Editing a minibinder against a bacterial DUF4303 domain-containing protein

Target sequence: MSDFPSVDFFRVLQRRMNDNSDKFRALGFTDSRAVFAVRADDELEDDRYFGAVFEVYDCTEICELEASEVEAYDPDWILEADCADWREMIANIRAEGAADSDHTLNRLSLLGHPFRIHGVDQTRVDVFHRQQLSYQEFFDQAAEG

Starting binder: DEEVERELALYAEAYLETGEAESEAEALAAMRGLADAVMSDEDTEEYEREMSKNPEGRSLFYRVVAFAFQLRR

All structures and binding outcomes described here came from prediction, and none was measured.

Variant 1. Glu7Phe and Arg63Lys replaced the binder's salt bridge to target Arg107 and an arginine that hydrogen-bonded to target Asn106 and Ser109. The calculation disfavored the pair and could not place the binder reliably. Losing these polar contacts may have been responsible, since phenylalanine is uncharged and lysine offers fewer hydrogen-bond donors than arginine.

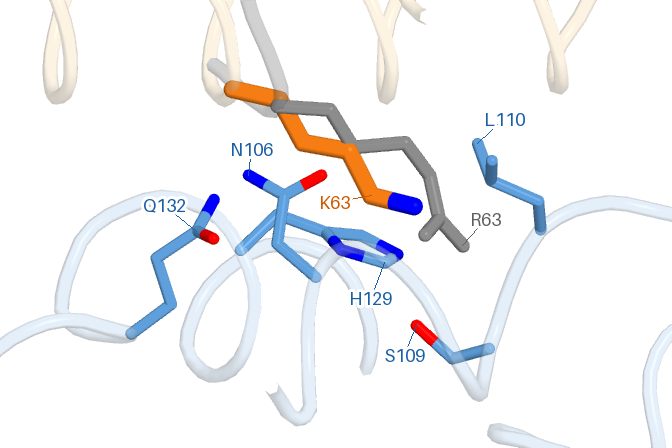
Arg63Lys with target Asn106, Ser109 and Leu110, showing the old side chain in gray, the new in orange and target residues in blue. Throughout, dashed lines are the polar contacts of just the one model drawn; the text follows the consensus of the predictions, so the two can differ.

Variant 2. Pro55Ile and Tyr62Asp altered binder helix 4, where the proline rested against target Gln122 and the tyrosine against target His129 and Arg130. This variant was disfavored. No dependable complex emerged, perhaps because a short carboxylate could not cover the surface that the ring had.

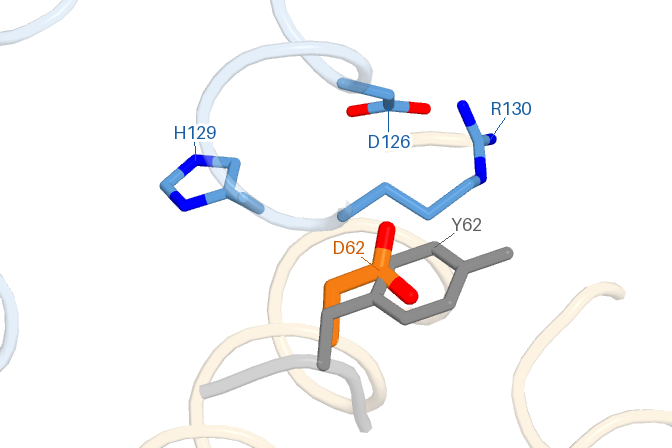
Tyr62Asp beside target Asp126, His129 and Arg130.

Variant 3. Leu60Ile changed a residue with no consistent target contact, and Tyr62Trp enlarged the ring lying against target His129 and Arg130. The calculation was indifferent, so the parent sequence stayed. Trp62 kept both partners, suggesting room for a larger aromatic. Ile60 gained no steady contact, and binder Ser59 lost its hydrogen bonds to the target.

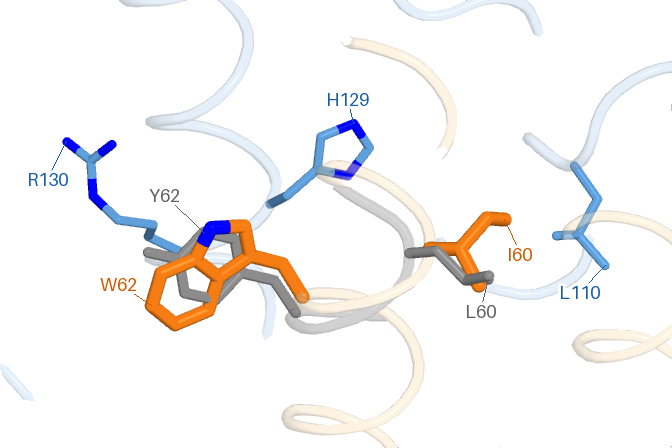
Tyr62Trp and Leu60Ile with target Leu110, His129 and Arg130.

Variant 4. Ser59Ala removed a hydroxyl from a residue hydrogen-bonded to target Gln122 and Asp126, while Phe69Pro removed a ring from target Leu133. The edits were disfavored, and the binding mode became uncertain. Proline lacks the backbone NH that a helix relies on and may have distorted helix 4, although its effect was not isolated.

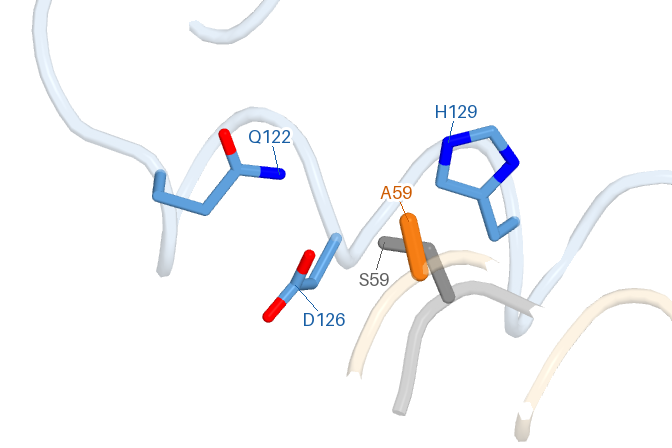
Ser59Ala near target Gln122, Asp126 and His129.

Variant 5. Glu3Tyr replaced a hydrogen-bond partner of target Ser101, and Arg63Leu replaced the arginine contacting target Asn106, Ser109, Leu110 and His129. The calculation disfavored them and gave no trustworthy arrangement. One plausible cause was that a leucine side chain cannot hydrogen-bond to this partly polar site.

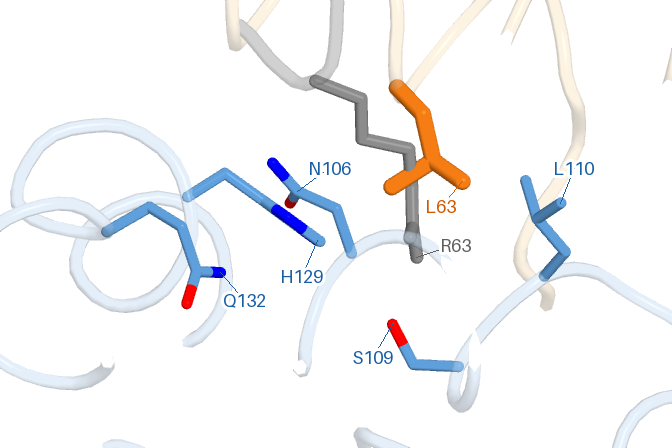
Arg63Leu among target Asn106, Ser109, Leu110 and His129.

Variant 6. Glu7His and Ser59Val edited the salt bridge to target Arg107 and the serine bonded to target Gln122 and Asp126. The pair was favored and entered the parent sequence. His7 lay against target Arg107 and Ser101 and hydrogen-bonded to the latter's backbone, while Val59 kept only the packing on target His129. The old polar contacts thus seemed replaceable, though either edit could have supplied the gain.

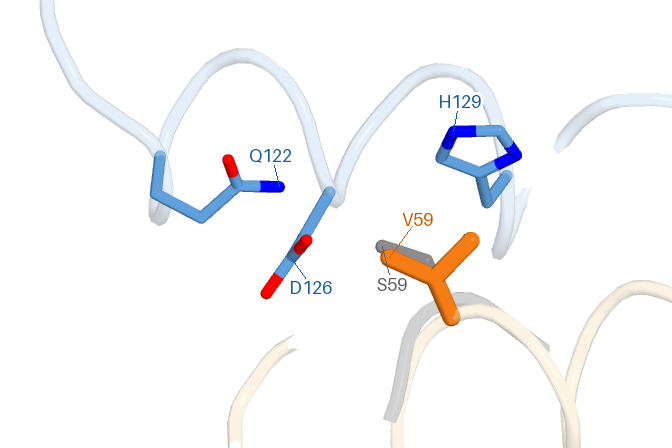
Ser59Val with target Gln122, Asp126 and His129.

Variant 7. His7Asp and Val59Pro replaced the histidine at target Ser101 and Arg107 and the valine at target His129. The result was strongly disfavored, with no reliable placement. Aspartate may have been too short to substitute for histidine or glutamate, and proline may have disrupted helix 4.

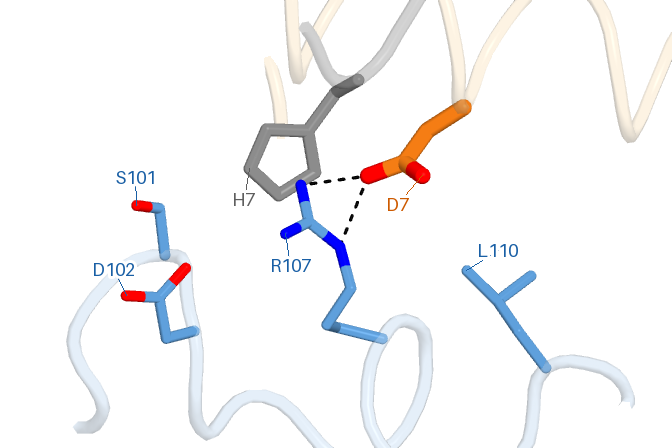
His7Asp near target Ser101, Asp102 and Arg107.

Variant 8. Tyr62Phe took the hydroxyl off the ring touching target His129 and Arg130, and Gln70Leu replaced an amide beside target Leu133. The calculation disfavored the combination. Phe62 kept the same partners and Leu70 touched target Thr104 as well as Leu133, so the contacts did not explain the decline.

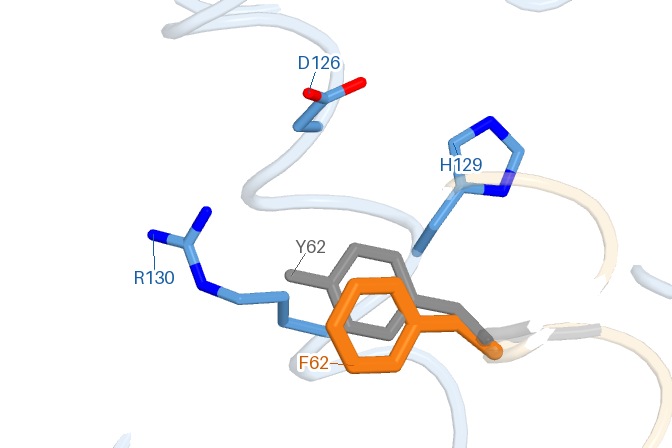
Tyr62Phe beside target Asp126, His129 and Arg130.

Variant 9. Arg63His shortened the residue hydrogen-bonded to target Asn106 and Ser109, and Ala66Asn enlarged one touching target Gln132 and Leu133. Strongly favored by the calculation, this became the parent sequence. His63 retained hydrogen bonds to target Asn106 and sat against Ser109 and Leu110. Asn66 packed against target Asn106 and Gln132 and hydrogen-bonded to the backbone of target His129. A helical turn apart, the two compact polar residues may have fitted the site jointly.

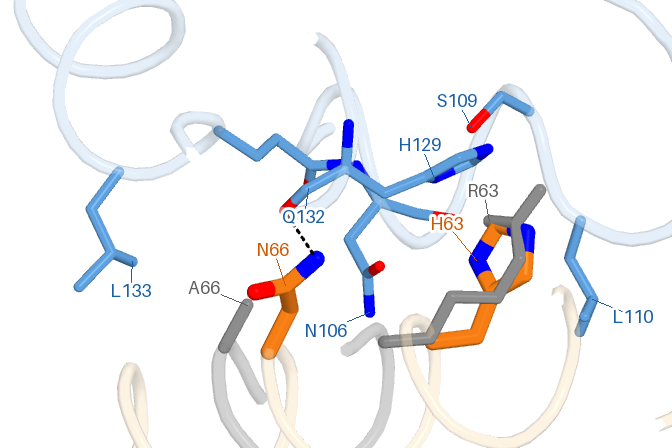
Arg63His and Ala66Asn with target Asn106, Leu110, His129 and Gln132.

Variant 10. Gln70Leu was made alone, at a glutamine now touching target Thr104 and Leu133. It was favored and carried forward. Leu70 kept both neighbors, and binder Arg73 gained a salt bridge to target Asp140 and a hydrogen bond to the backbone of target Ala99. Leucine probably suited this largely nonpolar patch better. That cast suspicion on Tyr62Phe in variant 8, although the parent sequence had changed in between.

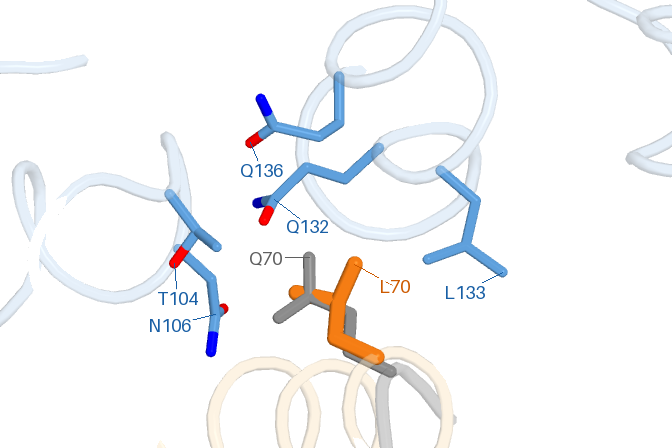
Gln70Leu near target Thr104, Leu133 and Gln136.

Variant 11. Val59His replaced a residue that only grazed target Gln122 and His129, and Asn66Leu replaced the asparagine bonded to the His129 backbone. The calculation heavily disfavored this variant. His59 hydrogen-bonded to target Gln122. Leu66 packed against target Asn106, Gln132 and Leu133 without the backbone bond, and binder Arg73 lost its new contacts. Nonpolar packing at position 66 may have been a poor exchange for that hydrogen bond.

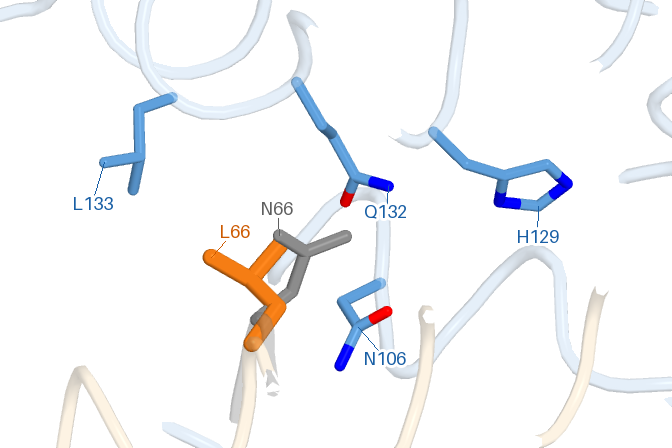
Asn66Leu among target Asn106, His129, Gln132 and Leu133.

Variant 12. His63Gln and Phe69Asp removed two rings, the first contacting target Asn106, Ser109, Leu110 and His129, the second target Leu133. The pair was strongly disfavored. The binder shifted, leaving Gln63 against target Asn106 without hydrogen bonds and Asp69 with no lasting contact. Both the lost histidine bonds and a charge placed beside a leucine could have contributed.

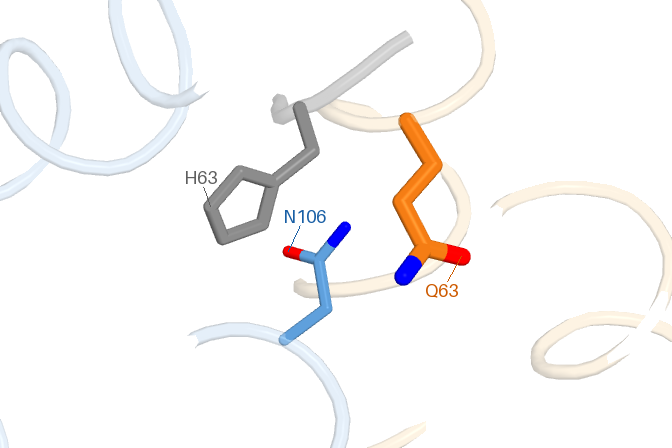
His63Gln with target Asn106, the old binder superimposed on the new pose.

Variant 13. Phe69Met exchanged the ring on target Leu133 for a flexible, sulfur-containing side chain. The outcome was neutral, and the parent sequence kept phenylalanine. Met69 made the same contact, suggesting that nonpolar character mattered more here than aromaticity.

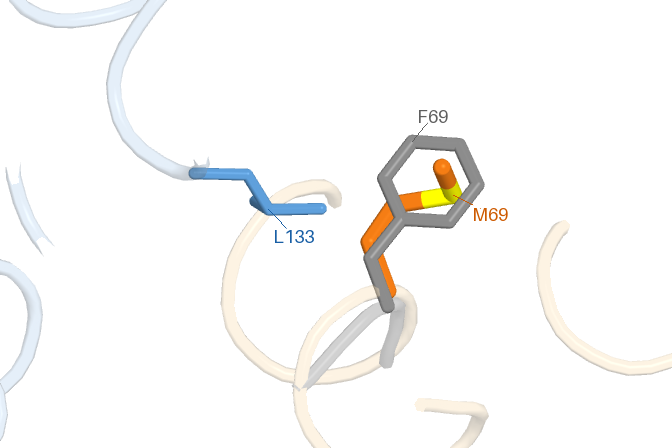
Phe69Met beside target Leu133.

Variant 14. Ala35Tyr changed a helix 2 residue with no regular target contact, and Leu60Ile one that just brushed target Leu110. The calculation favored the pair, and both were retained. Neither gained a target contact, but binder Tyr11 regained a hydrogen bond to target Asn106, binder His63 packed against that asparagine, and binder Ala14 reached target Leu111. The benefit was presumably indirect, perhaps through adjusted helix packing, and could not be assigned to either edit.

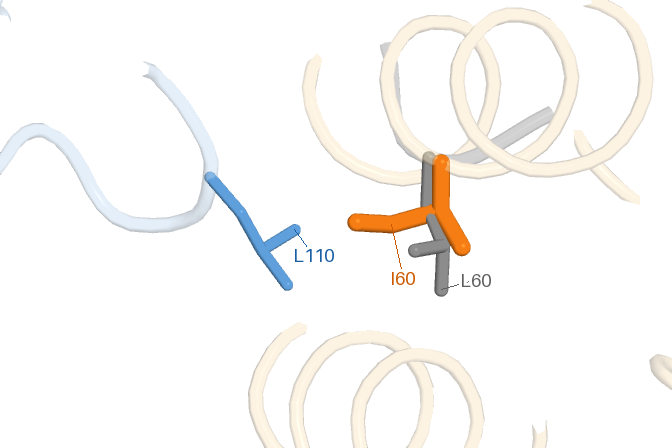
Leu60Ile near target Leu110.

Variant 15. Val59Tyr and His63Phe replaced the valine on target His129 and the histidine bonded to target Asn106. This combination was disfavored. Tyr59 hydrogen-bonded to target Gln122 and Asp126. Phe63 packed broadly but kept only the hydrogen bond made by its own backbone, and binder Tyr11 lost its bond to target Asn106. The added contacts may not have compensated for histidine's ring nitrogens.

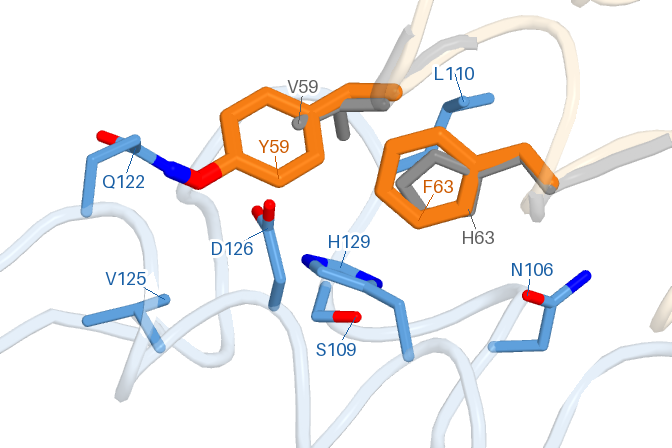
His63Phe and Val59Tyr with target Asn106, Leu110, Gln122, Asp126 and His129.

Variant 16. Asn66Ser shortened the residue that lay against target Asn106 and Gln132 and bonded to the backbone of target His129. The calculation strongly disfavored this single edit. Ser66 scarcely reached its neighbors, implying that polarity alone was insufficient without asparagine's length and amide group.

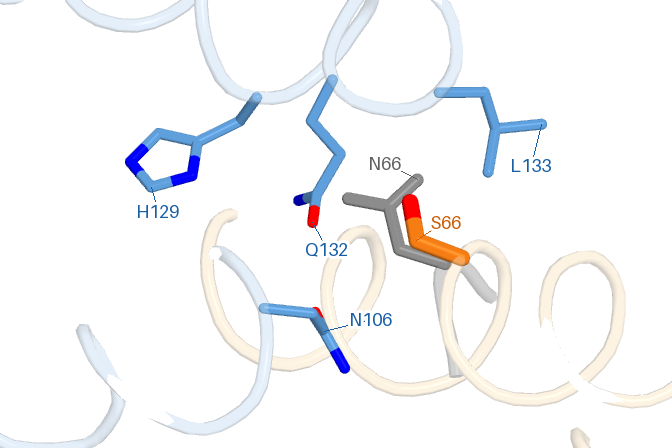
Asn66Ser among target Asn106, His129, Gln132 and Leu133.

Variant 17. Glu3Asp and Leu10Phe altered helix 1, where the glutamate hydrogen-bonded to target Ser101 and the leucine leaned on target Arg107. The edits were disfavored. Asp3 kept the bond but sat near the negative charge of target Asp102, and Phe10 spread onto target Leu110 and Leu111. Binder Arg6 came close to target Arg107, and binder His63 lost a hydrogen bond to target Asn106. Repulsion between like charges may have outweighed the extra packing.

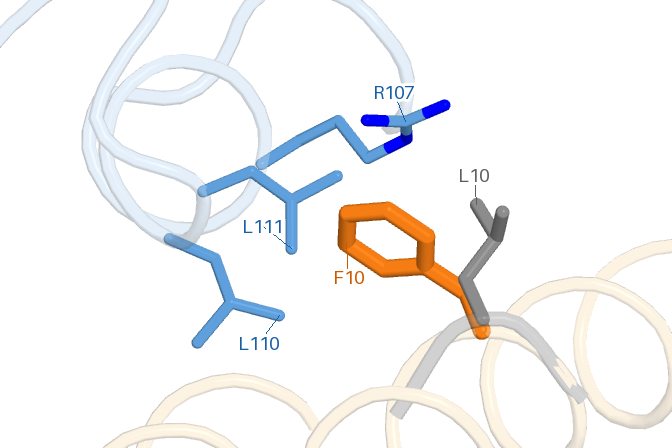
Leu10Phe with target Arg107, Leu110 and Leu111.

The best design was variant 14, which carried Glu7His, Ala35Tyr, Ser59Val, Leu60Ile, Arg63His, Ala66Asn and Gln70Leu. The calculation strongly favored it over the starting binder and predicted its interface with confidence.

Final binder: DEEVERHLALYAEAYLETGEAESEAEALAAMRGLYDAVMSDEDTEEYEREMSKNPEGRVIFYHVVNFAFLLRR

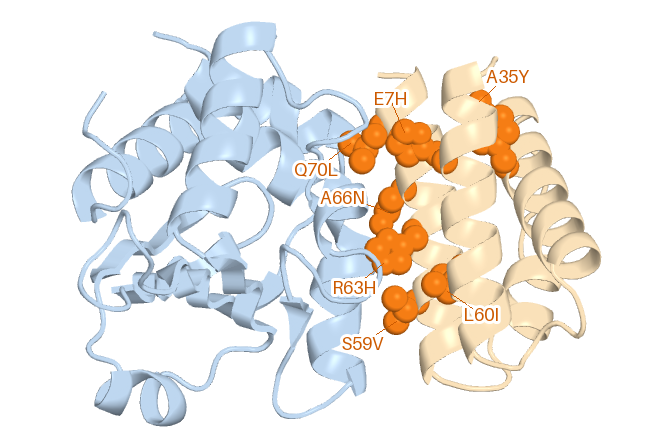
The final complex, with the target in pale blue, the binder in pale orange and side chains that differ from the start as orange spheres.

Against this target, the predictions favored a polar center on binder helix 4, with histidine at 63 hydrogen-bonding to target Asn106 and asparagine at 66 reaching the backbone of target His129. The evidence was clearest for Asn66, since position 63 was never edited alone. Beside this center they favored nonpolar residues over target Leu133, namely leucine at 70 and either phenylalanine or methionine at 69. Tyrosine or tryptophan at 62 covered target His129 and Arg130, valine sufficed at 59, and binder Arg73 paired with target Asp140.

On helix 1 of the best design, Glu3, Arg6 and His7 made polar contacts with the target loop at Ser101 and Asp102, while binder Leu10, Tyr11 and Ala14 covered target Arg107, Leu110 and Leu111, respectively. The predictions argued against shortening Asn66. Less firmly, because the edits came in pairs, they also argued against proline within helix 4, aspartate at packing positions, like charges facing each other, and purely nonpolar side chains at 63 or 66.